Q: The target is a PadR family transcriptional regulator, with this sequence: MDLENAKAQMRKGVLEMCVLAVIAEGETYPPEIMKKLEWTNLIVKEGTLYPLLIRLKNDGLVDYIWREGEKGPPRKYFTVSEQGRQFLSELTESWDQLVHSVNQTIKNGTGPTESDNKRKRKTDTPPKPLNIEPLPPEA

The starting nanobody, numbered sequentially along its chain, is: EVQLVESGGGLVQPGRSLTLSCAASGSSPDDDEYGWYRQAPGKQRELVAAIQDSDTNYADSVKGRFTISRDNAKNSIYLQMNSLRPEDTALYYCARGDWDDDDDVYWGQGTQVTVSS

A: All structures and outcomes here are computed rather than measured, with each effect drawn from a comparison of predicted interfaces.

Q: What does Y34F/D102N, in the binder's CDR1 and CDR3, do in the first round?

A: It is predicted to be damaging, so the start remains the current lead. The substitutions remove a hydroxyl and a negative charge, but neither design is placed reliably enough for contacts to explain the result.

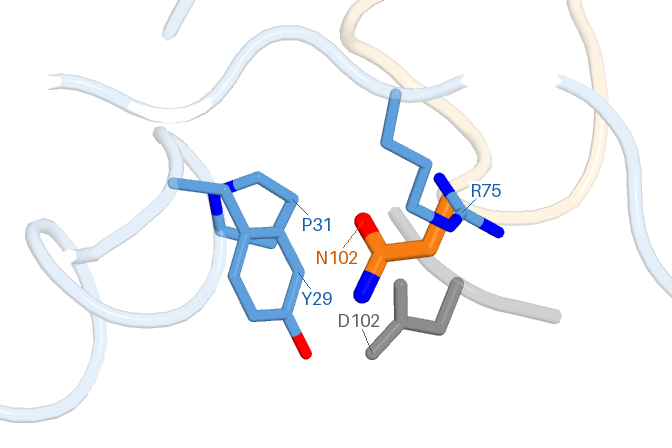
D102N with target Y29, P31 and R75, showing the old side chain in gray, the new one in orange and target residues in blue. Here and below, any dashes link polar atoms that lie close in one sampled model; the text counts only contacts that most of the models share.

Q: And G35K/Q52L, in CDR1 and CDR2?

A: Predicted binding is weaker, and the pair is dropped. A glycine becomes long and charged and an amide becomes hydrophobic, but with the binding mode still uncertain, the cause is unclear.

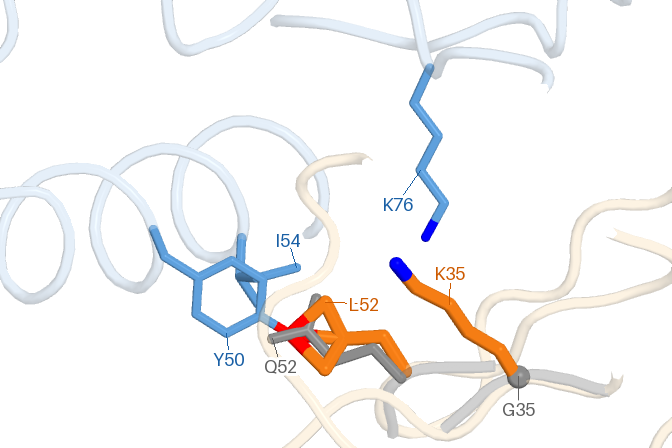
G35K/Q52L with target Y50, I54 and K76, the old binder laid onto the new pose.

Q: What about D31Y in CDR1?

A: It is predicted to be advantageous, and this variant becomes the current lead. The binder now takes a defined position, with its Y31 against Y50 on a target helix. An aromatic ring probably suits that neighbor better than a carboxylate does.

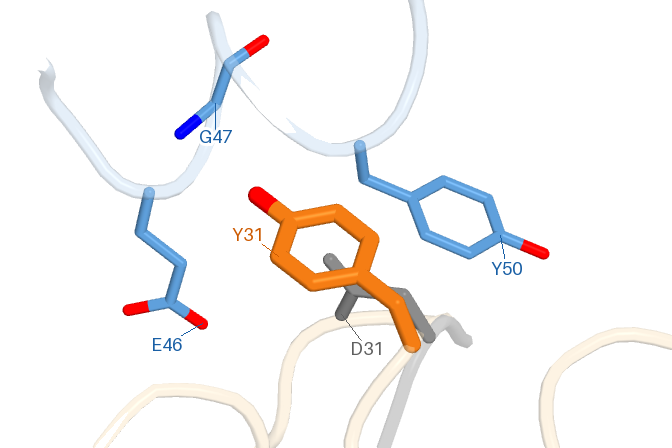
D31Y with target E46, G47 and Y50.

Q: How does A50I/N57I in CDR2 fare?

A: It is expected to reduce affinity and is not kept. Binder I50 retains alanine's contact with target P74 and also reaches target W66, which binder residue 57 touches before and after. These contacts do not account for the loss.

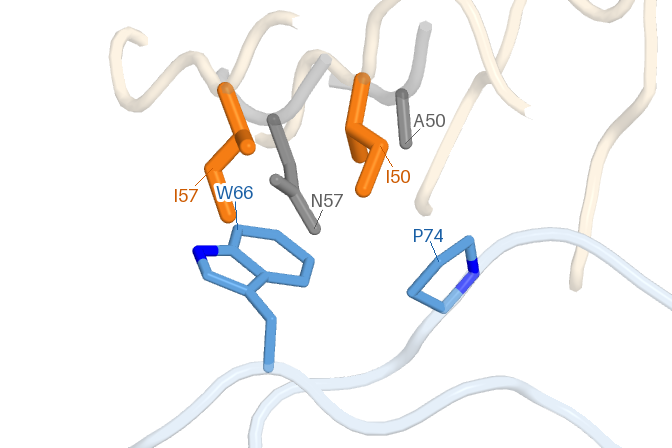
A50I/N57I with target W66 and P74.

Q: And D55M, in the same loop?

A: This variant is expected to be a weaker binder than the current lead. Binder D55 hydrogen-bonds to target Y64, rests against W66 and forms a salt bridge with K76, all on the target's strands. Methionine cannot replace those polar links, which may be why the pose becomes uncertain.

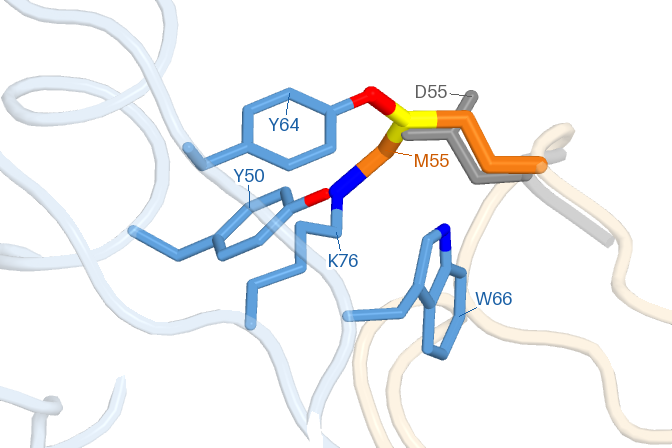
D55M with target Y50, Y64, W66 and K76.

Q: What happens with N57F, also in CDR2?

A: It is predicted to be tolerated, without displacing the current lead. Phenylalanine lies against target W66 as asparagine does, while elsewhere binder D102 loses its salt bridge to target R75. The larger ring brings no net benefit.

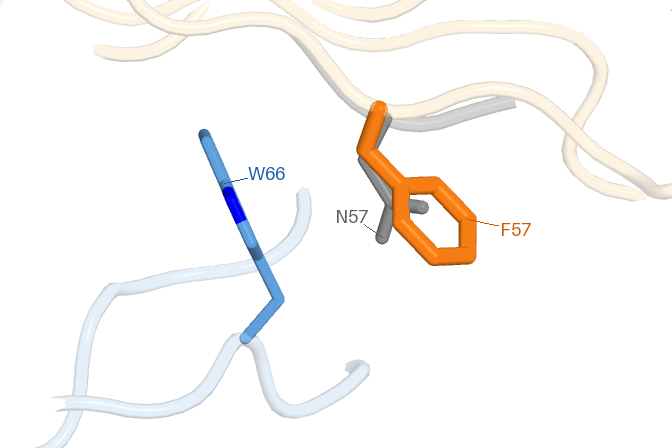
N57F with target W66.

Q: What about D53Y/V105L, spanning CDR2 and CDR3?

A: Predicted binding is much weaker. In the current lead, binder D53 hydrogen-bonds to target Y50, and binder V105 sits against the target's loop at K71 and G72. The variant has no dependable placement. Losing the hydrogen bond or adding bulk at either site could be responsible.

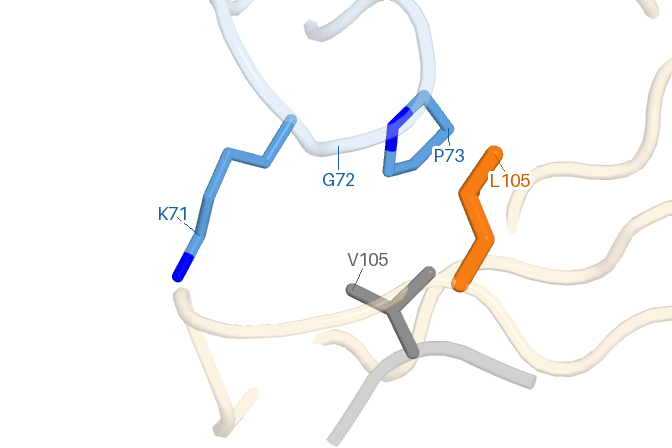
V105L with target K71, G72 and P73.

Q: And Y34G in CDR1?

A: It is predicted to be severely damaging, so the tyrosine stays. Binder Y34 only grazes target P73, which hardly explains why the pose becomes unreliable. The ring may support the binder's own loops in a way that flexible glycine cannot.

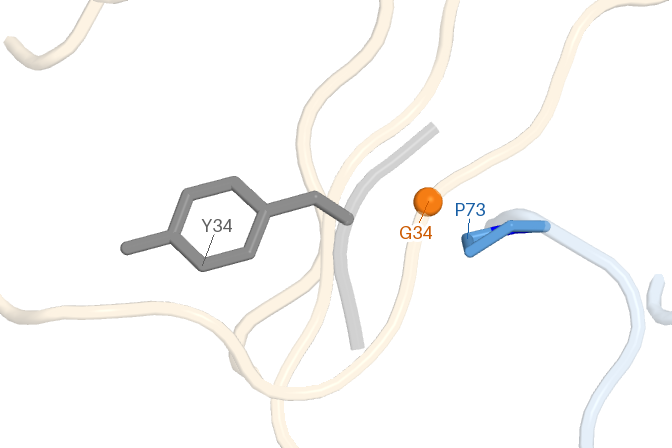
Y34G with target P73.

Q: How does the round with W99F/D100G in CDR3 turn out?

A: The pair is expected to enhance affinity greatly and joins D31Y in the current lead. Binder F99 keeps tryptophan's contacts with target P30, E46, L49 and Y50, plus the backbone hydrogen bond to target R75. Binder D100 holds a negative charge beside target E46, whereas G100 makes a backbone hydrogen bond to it.

Relief of that repulsion is a plausible reason, although binder D98 now lies near the same glutamate and neither substitution is tested alone. Binder Y31 also gains contact with target G47, and binder Q52 with target Y50.

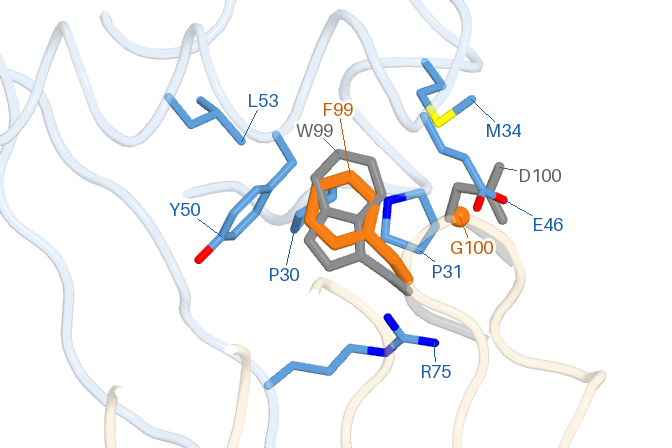
W99F/D100G with target P30, P31, M34, E46, Y50, L53 and R75.

Q: What does A50W in CDR2 do on that background?

A: It is expected to reduce affinity sharply, leaving the current lead unchanged. Binder A50 fits against target P74, and with tryptophan there the complex is no longer well defined. The large ring may be hard to accommodate among its present neighbors.

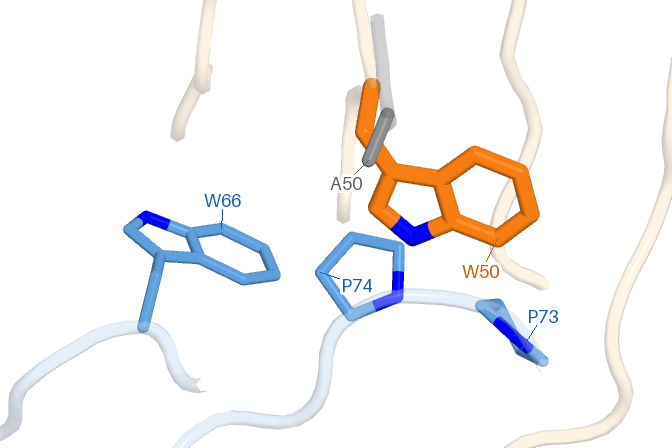
A50W with target W66, P73 and P74.

Q: And D55E/F99V, in CDR2 and CDR3?

A: The result is expected to be a far weaker binder, and its placement is uncertain. Glutamate keeps the charge facing target K76 but lengthens the side chain, while valine offers less surface to the patch around target P30, L49 and Y50. Either could spoil the fit.

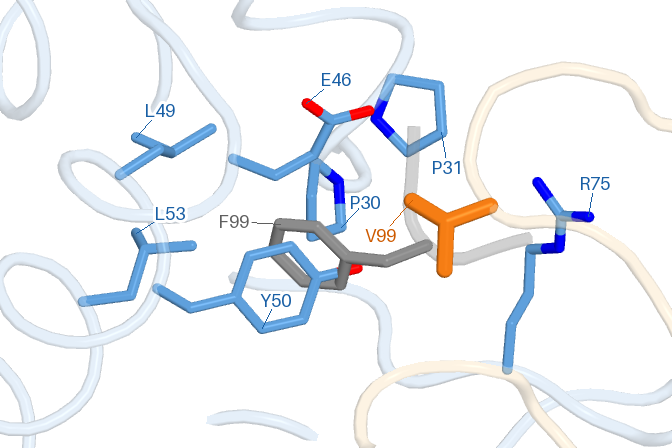
F99V with target P30, P31, E46, L49, Y50, L53 and R75.

Q: What about D55F/A95M, in those same loops?

A: This pair is predicted to be highly damaging, and no trustworthy pose emerges. Phenylalanine cannot bond to target Y64 and K76 as aspartate does, and methionine may crowd the spot where binder A95 meets target P73. Their effects cannot be separated.

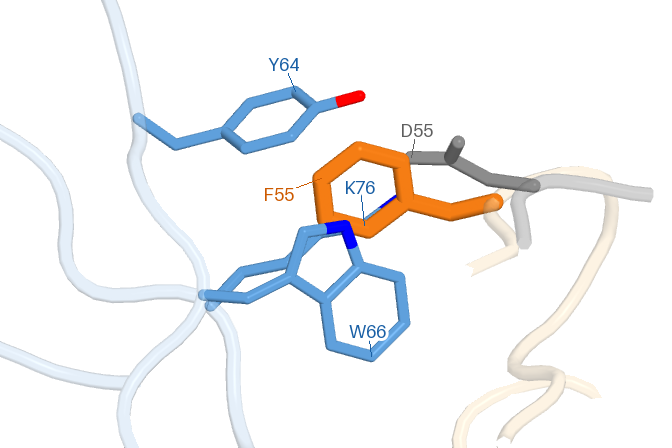
D55F with target Y64, W66 and K76, the variant laid onto the earlier design's pose.

Q: How does D101N in CDR3 compare?

A: Predicted binding is about the same, and the current lead stands. Both residues make a backbone hydrogen bond to target R75, which suggests the side chain's charge matters little here. Elsewhere, binder E33 loses contact with target P73.

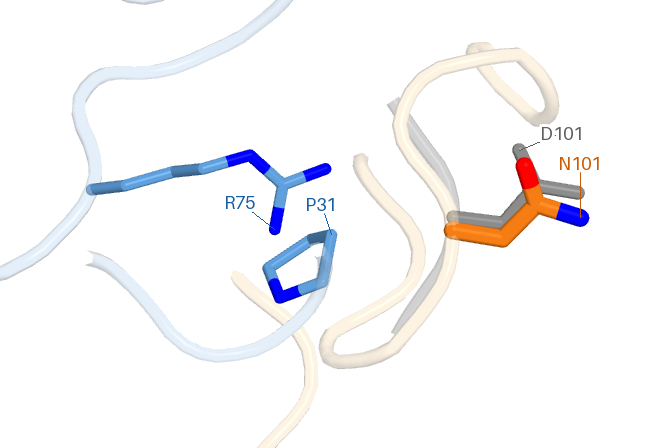
D101N with target P31 and R75.

Q: And Y31N/V105H, in CDR1 and CDR3?

A: Predicted binding is weaker, so neither is kept. Binder Y31 lies across target E46, G47 and Y50 and hydrogen-bonds to the G47 backbone, while asparagine retains only the Y50 contact. Binder H105 keeps valine's contacts with target K71 and G72 and adds a hydrogen bond to the K71 backbone.

Binder Y37, Q52 and W107 also gain contacts, with target P74, W66 and G72 respectively. Poorer coverage of the helix may outweigh these additions, though histidine could carry its own cost.

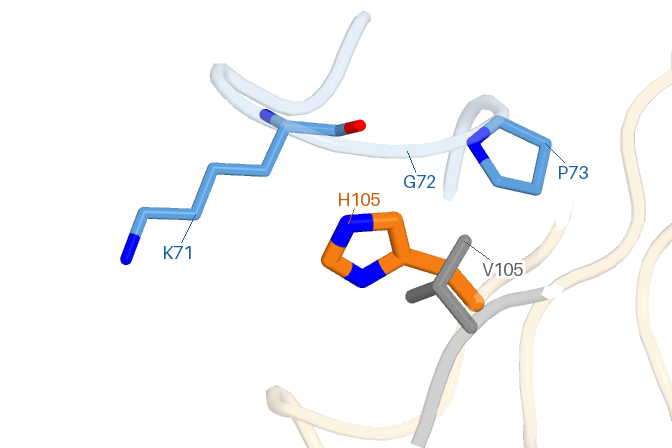
V105H with target K71, G72 and P73.

Q: What happens with E33V/A50W, in CDR1 and CDR2?

A: This variant is expected to be a stronger binder and becomes the current lead. Binder V33 gives up glutamate's salt bridge to target R75, stays against target P73 and reaches target W66. Binder W50 spans target W66 and P74, where alanine meets only P74. Binder Q52 shifts its packing from target K76 to W66, binder D55 stops leaning on that tryptophan, and binder D32 no longer sits near the like charge of target E46.

Since A50W alone is predicted to be very damaging, E33V appears to make it usable, perhaps by giving the ring a smaller, nonpolar neighbor. The effect of E33V alone is unknown.

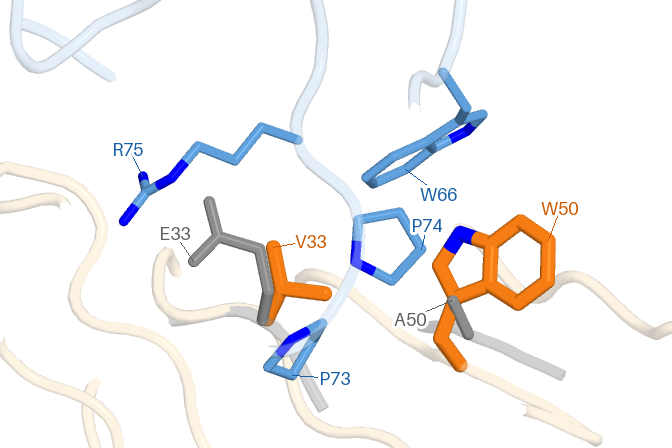
E33V/A50W with target W66, P73, P74 and R75.

Q: What about A95V/D102S in CDR3?

A: It is predicted to be tolerated but is not carried forward. Valine keeps alanine's contact with target P73. Binder D102 hydrogen-bonds to target Y29, touches target P31 and forms a salt bridge with target R75, whereas serine merely brushes them. Those interactions may be dispensable, or valine may offset their loss.

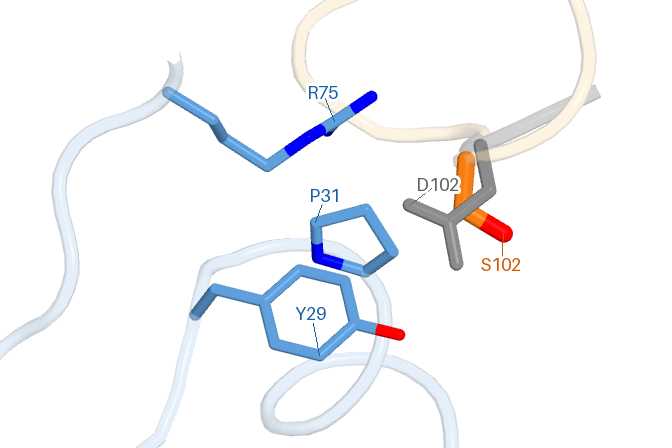
D102S with target Y29, P31 and R75.

Q: And D55R/D102Y, in CDR2 and CDR3?

A: Predicted binding is far weaker, and the binder cannot be placed with confidence. The substitutions remove the acids that pair with target K76 and R75. Arginine may also repel that lysine and tyrosine may be too bulky, so neither takes the blame alone.

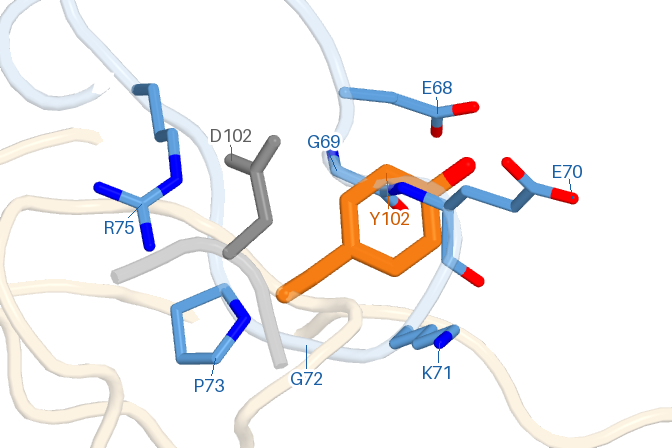
D102Y with target E68, G69, E70, K71, G72, P73 and R75, the variant laid onto the earlier design's pose.

Q: Which design ranks highest overall?

A: The one carrying D31Y/E33V/A50W/W99F/D100G. Its predicted binding is much stronger than the start's, and its interface is confidently modelled.

Its sequence is: EVQLVESGGGLVQPGRSLTLSCAASGSSPDYDVYGWYRQAPGKQRELVAWIQDSDTNYADSVKGRFTISRDNAKNSIYLQMNSLRPEDTALYYCARGDFGDDDDVYWGQGTQVTVSS

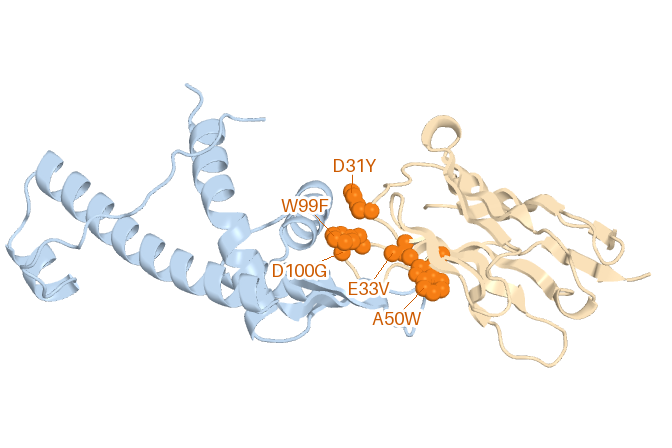
The whole final complex, with the target in pale blue, the binder in pale orange and side chains that differ from the start as orange spheres.

Q: What does this target want from a binder?

A: The predictions favor aromatic side chains against the target helix bearing E46 and Y50. Tyrosine at binder position 31 helps on its own, and phenylalanine at 99 is favored together with glycine at 100, which removes an acid beside target E46.

Around target W66, P73 and P74, they favor a matched nonpolar pair, binder V33 and W50. They also favor aspartate at binder position 55, facing target Y64 and K76, since every variant replacing it has weaker predicted binding, although only D55M isolates that position. Binder Y34 is worth keeping despite its slight contact, as are D53 and V105 on less direct evidence. Binder positions 57 and 101 look more permissive, and 95 and 102 accept valine and serine together.

The predictions argue against losing the short acid at binder position 55, stripping position 34 to glycine, or placing tryptophan at 50 while glutamate remains at 33.